Biochemist: What is the target, and where does the antibody sit on it?

Structural biologist: It is a HicB-like antitoxin domain protein from cyanobacteria. The modelled site spans an acidic helical stretch, neighbouring strands and loops. All structures and binding effects here are computed, not measured.

Biochemist: The target sequence is: MKTFTAIIERDSQTNLYVGYVPGFPGAHSQGETLDELQQNLREVIEMLLEDTEPIFETEFIGTQQIILHSA

The starting antibody Fv is: VH: EVKLEESGGGLVQPGGSMKLSCAASGFSVSNAWMDWVRQSPEKGLEWVAEIKTKKGEIATNYAESVKGRFTISRDDSRSVVYLQMNNLKPEDTGIYYCTGSTFTYWGQGTTLTVSS VL: DIVLTQSPASLAVSLGQRATISCRASESVKRSKFTRLNWFQQKAGQPPKFLIYAASKRQSGVPARFSGSGSGTDFSLIIHPVEEDDTAVYFCQQTKSTPITFGGGTKLEIK

The two are predicted to dock like this:
């Protein structure tokens, strides 16, 4: 079993969900729902792994918001 | 933002050599399937070579028309893909595109002309 | 080598109408469970732009008026409704096996 961490965003112009796997070029997709996006990403990743195998030199730990305040 | 920029094209005589470069930004070339594709009026789009990582090793493949003459390589630390072209022939003339992430991103191309 | 044959070589379509571009492969382009047939758009003076992967899936940012269909060896790119910005040459491509090959292209003009 292999797991991949995807970053998911919502495009405010199209209202589509978009997702990509950091460090894995080509591992991106979109969907109208989160379930659709997850299925599309799974399919794209499966296709990519038939032809290439990424090497991740860093470990994903999490996300953190950094808030800047200005005058 | 992913960007690919080719350089190194120009005019060369038959039998000559040329090295193309493709500078990539916004992603890792070591984890990407990278290709060179050329285009001419006579042959249209023609795949030339690929470089990728498979089972922890660099894997390359070439079109039959360029095997033994062309070598694709990459410098992961500089994020550059190269195409060394030797023993050039008039039929190698065309626009050479660098493309990456399974043909998702394309550069603007660099023109190679092989003519006496 | 897998040969991709596109038809027609060119077509002219009225604004708002439907354009259909065919691509026939000399053998199946399916590897594992995925059909490795892609479509690209190329406007004059520009590199190709990725439109469709896996025969029918739209690349990110591609409008819904572009759709792909087909299986086995027979594939179609459908543009409906056609807009003026769609003037371009369209190419199919297979990535099932090396050498990677492209169709000869279909020129679409808006009349």
């Amino acid at each position: 079993m292999k797991t991949f961490t995807a970053i998911i965003e919502r495009d405010s112009q199209t209202n589509l969900y978009v997702g990509y796997v950091p460090g894995f070029p080509g591992a991106h997709s979109q969907g109208e729902t989160l379930d659709e996006l997850q299925q599309n990403l799974r399919e794209v990743i499966e296709m990519l792994l038939e032809d290439t195998e990424p090497i991740f030199e860093t470990e994903f730990i999490g996300t953190q918001q950094i808030i800047l305040h200005s005058a | 933002e992913v960007k690919l920029e080719e350089s190194g094209g120009g005019l060369v005589q038959p039998g000559g050599s040329m090295k193309l470069s493709c500078a990539a930004s916004g992603f890792s070339v070591s984890n990407a399937w990278m290709d060179w594709v050329r285009q001419s009026p006579e042959k249209g789009l023609e795949w030339v070579a690929e470089i990728k990582t498979k089972k922890g090793e660099i894997a390359t493949n070439y079109a039959e028309s360029v095997k033994g003459r062309f070598t694709i390589s990459r410098d992961d630390s500089r994020s550059v893909v190269y195409l060394q072209m030797n023993n050039l022939k008039p039929e190698d003339t065309g626009i050479y595109y660098c493309t990456g992430s399974t043909f998702t991103y394309w550069g603007q191309g660099t023109t190679l002309t092989v003519s006496s | 080598d897998i040969v991709l044959t596109q038809s027609p070589a060119s077509l002219a379509v009225s604004l708002g109408q439907r354009a259909t571009i065919s691509c026939r492969a000399s053998e199946s382009v399916k590897r594992s469970k995925f059909t490795r047939l892609n479509w690209f758009q190329q406007k004059a003076g520009q590199p190709p732009k990725f439109l469709i992967y896996a025969a029918s899936k739209r690349q990110s940012g591609v409008p819904a008026r572009f759709s792909g269909s087909g299986s086995g060896t027979d594939f179609s790119l459908i543009i409906h409704p056609v807009e003026e910005d769609d003037t371009a040459v369209y190419f199919c491509q297979q990535t099932k096996s090396t050498p990677i090959t492209f169709g000869g292209g279909t020129k679409l003009e808006i009349k």

Numbering is sequential along each chain. Antibody residues are marked HC or LC, and unmarked residues are the target's. Each variant is compared with the parent, the best design so far.

Say what HC Trp33Arg + LC Ser60Thr does to the predicted interaction.

Structural biologist: It tightens it, and both edits stay. In CDR-H1, HC Arg33 keeps tryptophan's packing on Asp51 and adds a salt bridge. In CDR-L2, LC Ser60 only grazes Gln30, whereas threonine packs on Val18 and hydrogen-bonds to His28 and the Ser29 backbone. Either edit could be responsible.

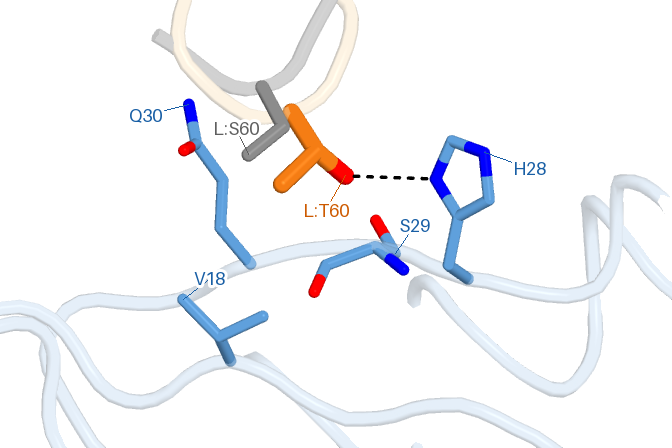
LC Ser60Thr beside Val18, His28, Ser29 and Gln30, with the old side chain gray, the new one orange and target residues blue. Only one of the repeated predictions is pictured each time, with dashes for its possible hydrogen bonds; the discussion ignores those that don't recur across predictions.

Biochemist: Tell me whether the HC Ser101Ala variant, in CDR-H3, gains or loses predicted affinity.

Structural biologist: It gains affinity and becomes the parent. Alanine gives up serine's hydrogen bonds to the Pro25 and Gly26 backbone but still rests on Pro25, while HC Thr102 gains a hydrogen bond to Asp51. A small nonpolar group may suit the proline ring better.

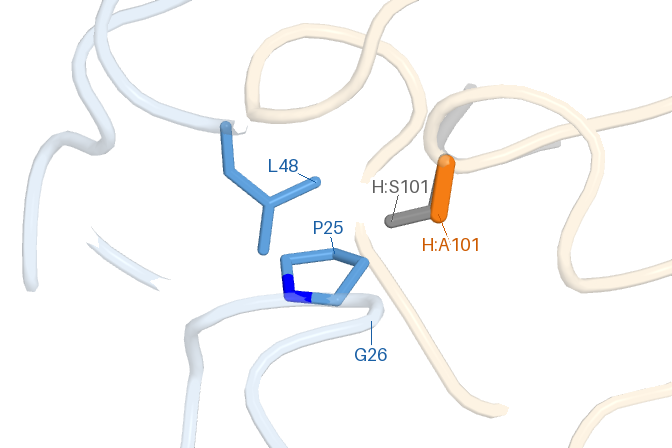
HC Ser101Ala with Pro25, Gly26 and Leu48.

Biochemist: Does HC Arg33Pro confer improved recognition in the model?

Structural biologist: No, recognition worsens sharply. Proline touches Thr52 instead of pairing with Asp51, and HC Lys52 and HC Thr102 also lose contacts with Asp51. New LC salt bridges there don't compensate. Proline's rigid backbone may distort the loop.

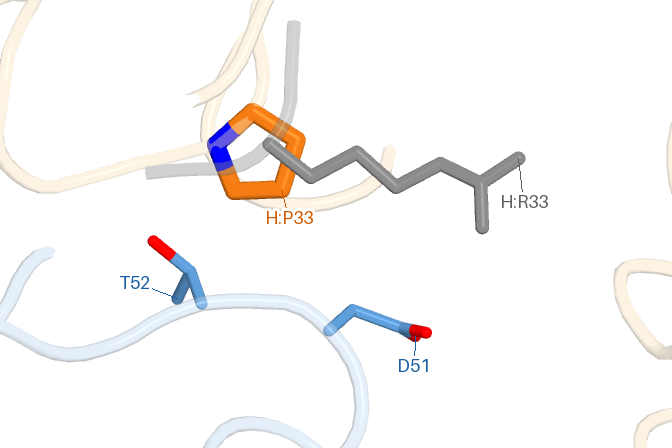
HC Arg33Pro with Asp51 and Thr52.

Biochemist: What does HC Thr104Asp, in CDR-H3, do to the predicted interaction?

Structural biologist: It tightens it, so we carry it forward. Threonine only brushes Gly26 and His28, while aspartate hydrogen-bonds to His28. A carboxylate is a good partner for histidine, which probably outweighs the lost hydrogen bond from HC Lys54 to the Glu50 backbone.

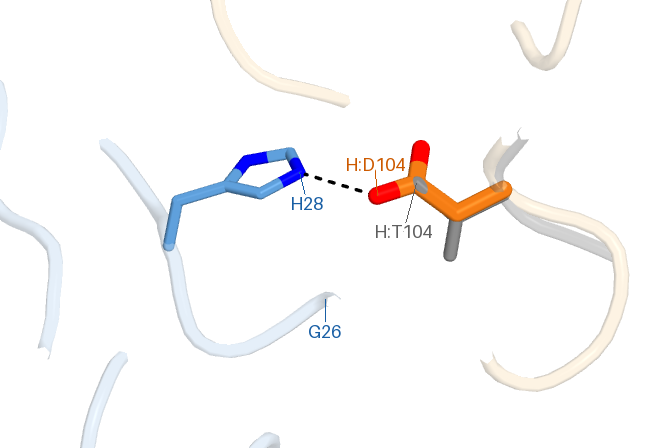
HC Thr104Asp with Gly26 and His28.

Biochemist: Does the HC Gly56Asp + LC Gln59Ala variant gain or lose predicted affinity?

Structural biologist: It loses affinity. In CDR-H2, aspartate puts a negative charge near Asp51 where glycine had no steady contact, and HC Arg33 loses its salt bridge. In CDR-L2, alanine keeps the backbone hydrogen bond to Gln30 but loses glutamine's packing on His28. Charge repulsion is plausible, but neither edit is isolated.

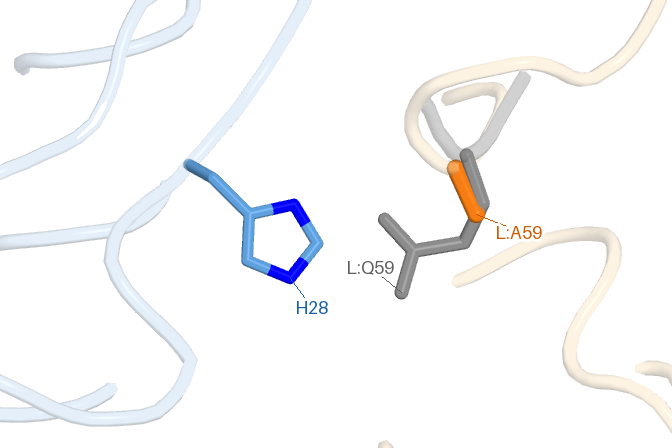
LC Gln59Ala with His28.

Biochemist: Does HC Tyr105Leu improve predicted recognition?

Structural biologist: No; recognition is about the same, so the parent stands. This CDR-H3 tyrosine lies against Pro25 and hydrogen-bonds to the Gly26 backbone, whereas leucine makes no lasting contact. New backbone hydrogen bonds from HC Asn31 and HC Lys55 may compensate.

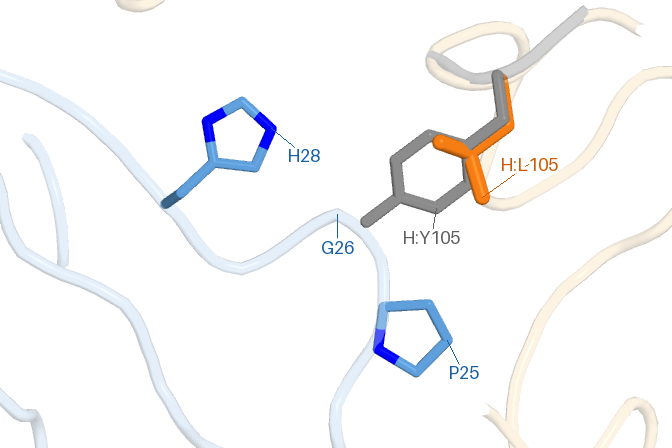
HC Tyr105Leu with Pro25, Gly26 and His28.

Biochemist: Say what LC Arg31Leu, in CDR-L1, does to the modelled interaction.

Structural biologist: Nothing notable; the interaction holds. Leucine gives up the salt bridge to Glu50 and finds no replacement. LC Arg36 also pairs with Glu50, which may make this arginine dispensable.

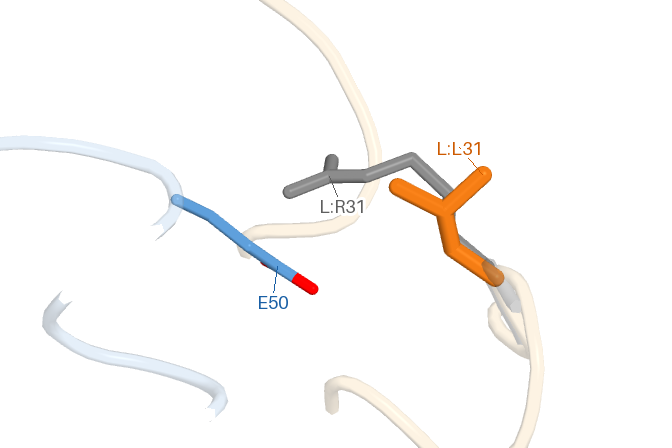
LC Arg31Leu with Glu50.

Biochemist: Tell me whether HC Asn31Phe, in CDR-H1, raises or lowers predicted affinity.

Structural biologist: It lowers it. Asparagine hydrogen-bonds to the backbone of Gly23 and Ile55. Phenylalanine keeps the packing on Pro25 and Pro54 and extends it to Ile55 and Phe56, but cannot make those bonds. Bridging the two target loops seems worth more than extra hydrophobic contact.

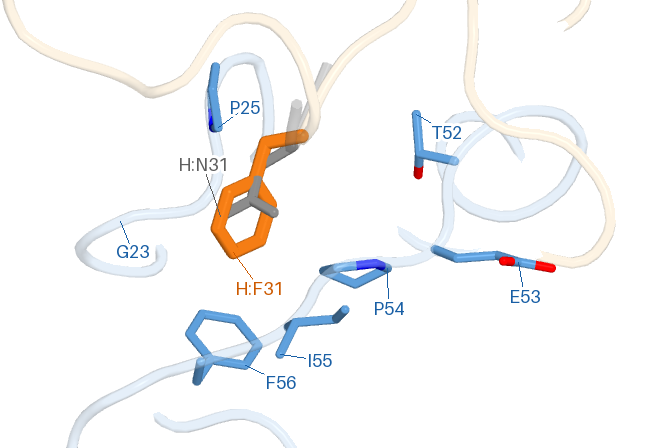
HC Asn31Phe with Gly23, Pro25 and the stretch from Thr52 to Phe56.

Biochemist: Does LC Gln59Arg confer better predicted recognition?

Structural biologist: No; recognition is unaffected. Arginine trades packing on His28 for hydrogen bonds to His28 and the Gly26 backbone, keeping the backbone bond to Gln30. The contacts don't explain why the extra bonds bring no gain.

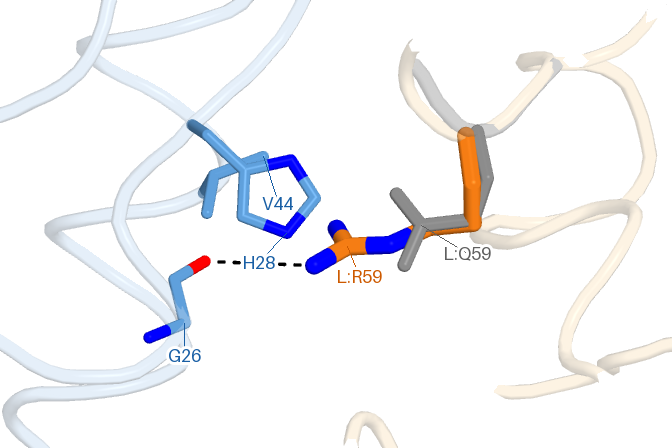
LC Gln59Arg with Gly26, His28 and Val44.

Biochemist: What does HC Arg33Lys + LC Phe34Leu do to the predicted interaction?

Structural biologist: It holds about steady. Lysine lies against Asp51 without arginine's salt bridge. In CDR-L1, leucine still covers Glu43 and Met47 but loses Glu46, as does LC Lys33. New CDR-H2 backbone bonds to Glu53 may offset these losses.

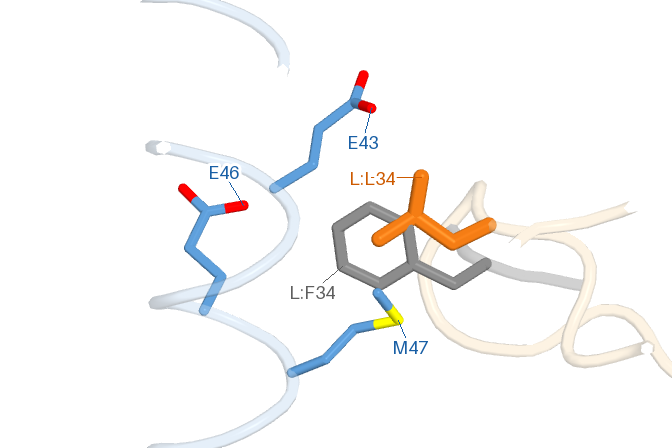
LC Phe34Leu with Glu43, Glu46 and Met47.

Biochemist: Does the LC Arg58Lys variant gain or lose predicted affinity?

Structural biologist: Neither; affinity is essentially unchanged. Both side chains merely skim Gln30 from CDR-L2, so the swap preserves charge at a marginal contact.

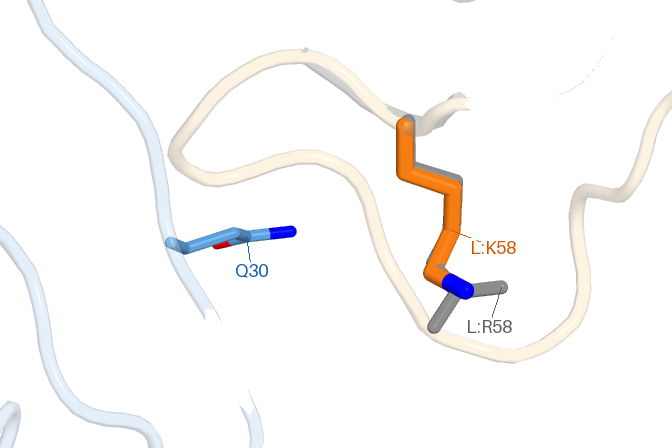
LC Arg58Lys with Gln30.

Biochemist: Does HC Ser28Ala improve recognition in the model?

Structural biologist: No; it stays level. Serine and alanine alike only graze Pro25 from CDR-H1, so the hydroxyl apparently contributes little.

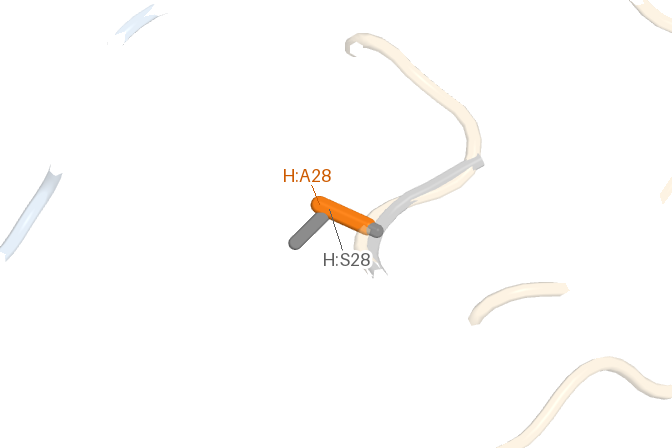
HC Ser28Ala, with no target residue near enough to be drawn.

Biochemist: Say what LC Lys57Tyr, in CDR-L2, does to the predicted interaction.

Structural biologist: It loosens it. Lysine hydrogen-bonds to Asn40 and forms a salt bridge with Glu43, while tyrosine manages only a hydrogen bond to Glu43. This part of the acidic helix appears to prefer a flexible, positive side chain.

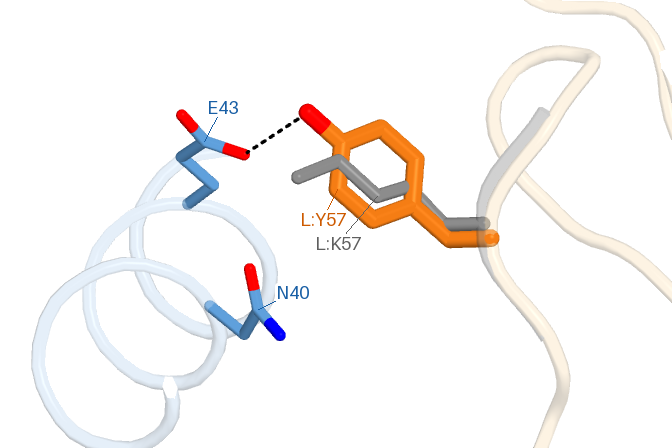
LC Lys57Tyr with Asn40 and Glu43.

Biochemist: Tell me whether HC Phe27Met + HC Thr102Ser gains or loses predicted affinity.

Structural biologist: Neither. Methionine in CDR-H1 takes over phenylalanine's packing on Pro25, and serine in CDR-H3 keeps threonine's hydrogen bond to Asp51. Each preserves the chemistry of its contact, which probably explains the tolerance.

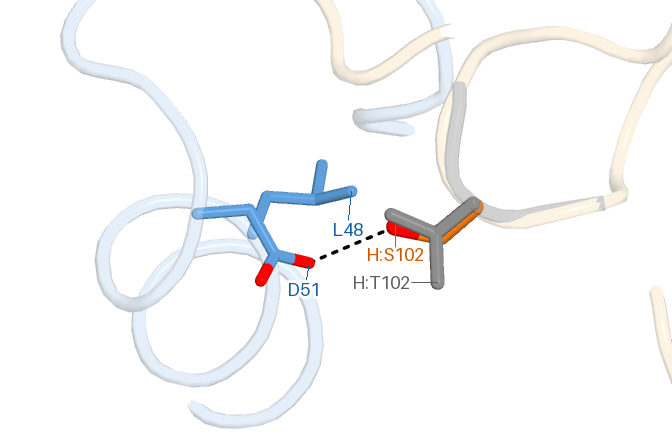
HC Thr102Ser with Leu48 and Asp51.

Biochemist: Does HC Ala32Pro confer improved predicted recognition?

Structural biologist: No, recognition worsens. Alanine sits against Pro25, but proline meets Thr52 instead. Next door, HC Asn31 loses Pro25 and HC Arg33 loses Asp51, suggesting that CDR-H1 has shifted out of place.

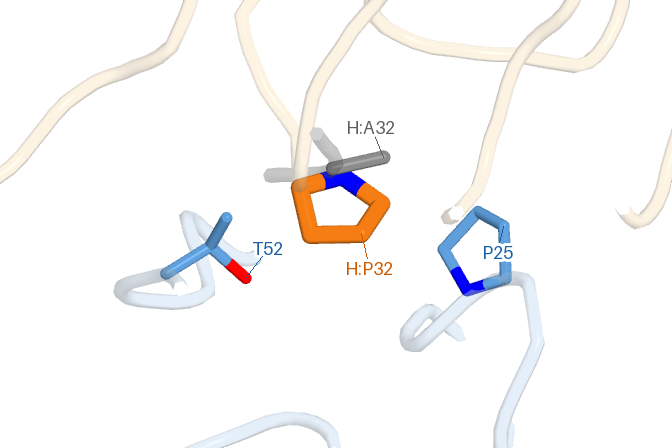
HC Ala32Pro with Pro25 and Thr52.

Biochemist: What does HC Arg33Asn + LC Arg36Asn do to the modelled interaction?

Structural biologist: It loosens it greatly. The HC salt bridge to Asp51 and the LC one to Glu50 both go, and the short, neutral asparagines hardly reach the target. LC Tyr53, in the framework, also loses its packing on Met47. We can't divide the loss between the edits.

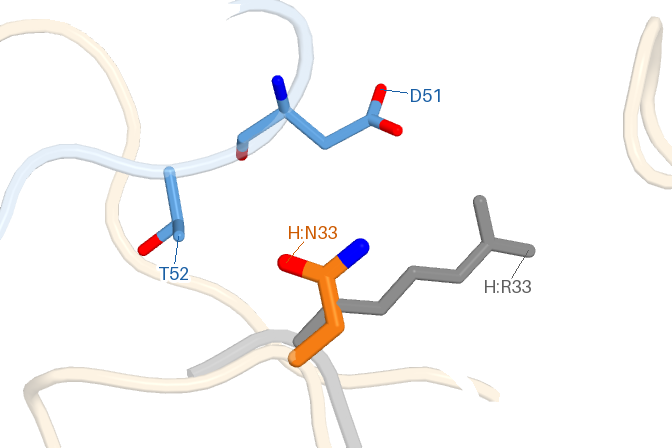
HC Arg33Asn with Asp51 and Thr52.

Biochemist: Does the HC Arg33Leu variant gain or lose predicted affinity?

Structural biologist: Neither. Leucine packs on Asp51 without a salt bridge, and CDR-H2 gains backbone bonds to Glu53, as in the lysine variant. So charge here seems optional. Arginine, lysine and leucine all lie against Asp51, while proline and asparagine don't, although the starting tryptophan does too.

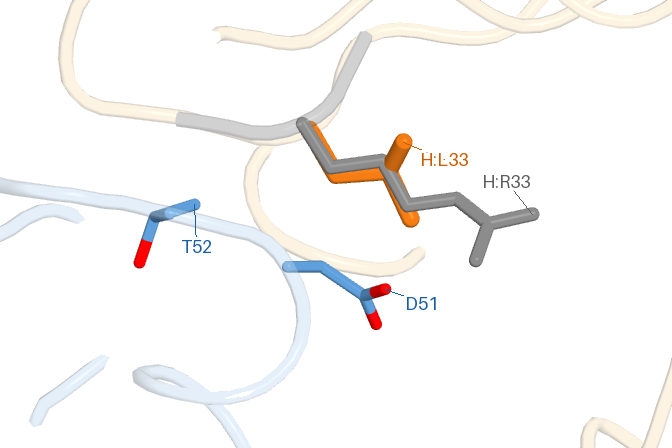
HC Arg33Leu with Asp51 and Thr52.

Biochemist: Does LC Arg36Phe, in CDR-L1, improve predicted recognition?

Structural biologist: No, it is far worse. Phenylalanine cannot replace arginine's salt bridge to Glu50, and the variant has no reliable placement on the target, so its contacts are unknown. Together with the asparagine variant, this suggests that the arginine matters, though the ring's bulk may also hurt.

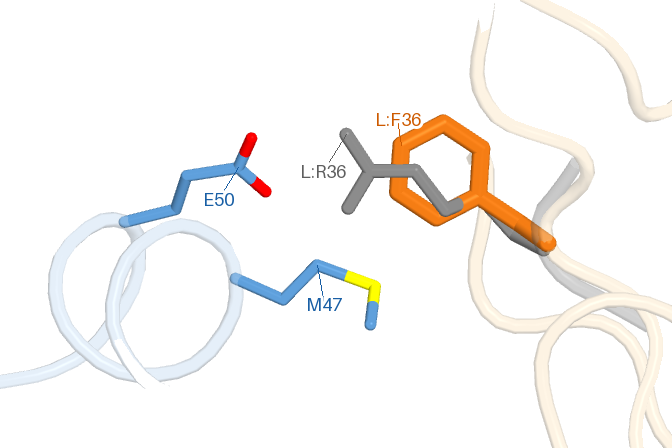
LC Arg36Phe laid onto the parent's pose, with Met47 and Glu50.

Biochemist: Which design is best overall?

Structural biologist: The one carrying HC Trp33Arg + HC Ser101Ala + HC Thr104Asp + LC Ser60Thr. Its interface is confidently modelled, and it is predicted to bind far better than the start.

Its sequence is: VH: EVKLEESGGGLVQPGGSMKLSCAASGFSVSNARMDWVRQSPEKGLEWVAEIKTKKGEIATNYAESVKGRFTISRDDSRSVVYLQMNNLKPEDTGIYYCTGATFDYWGQGTTLTVSS VL: DIVLTQSPASLAVSLGQRATISCRASESVKRSKFTRLNWFQQKAGQPPKFLIYAASKRQTGVPARFSGSGSGTDFSLIIHPVEEDDTAVYFCQQTKSTPITFGGGTKLEIK

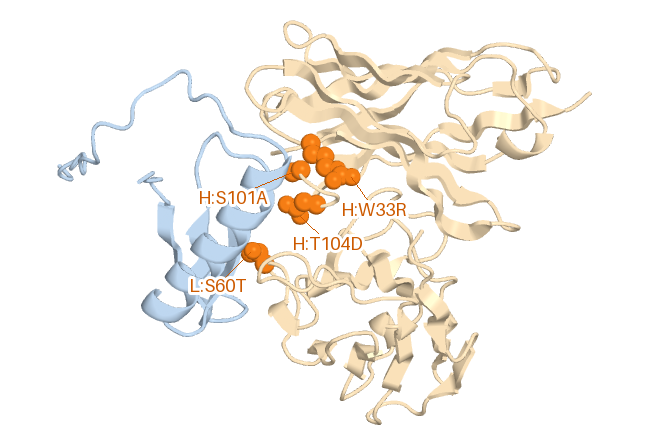
The whole final complex, with the target pale blue, the antibody pale orange and side chains that differ from the start as orange spheres.

Biochemist: What does this target want from a binder?

Structural biologist: Along the acidic helix, the predictions favor well-placed positive side chains, especially LC Arg36 at Glu50 and LC Lys57 at Glu43 and Asn40. Asp51 suits a side chain at HC position 33 that can lie against it, whether arginine or leucine. Met47 is covered by LC Phe34 and LC Tyr53.

Around Pro25, they favor small nonpolar residues, HC Ala32 and HC Ala101, with HC Asn31 hydrogen-bonding to both target loops. At His28, they favor hydrogen-bond partners: HC Asp104 and possibly LC Thr60.

They disfavor proline at HC positions 32 and 33, and aromatic rings in place of HC Asn31, LC Arg36 or LC Lys57. Added negative charge near Asp51 is also suspect, though that evidence comes from paired edits.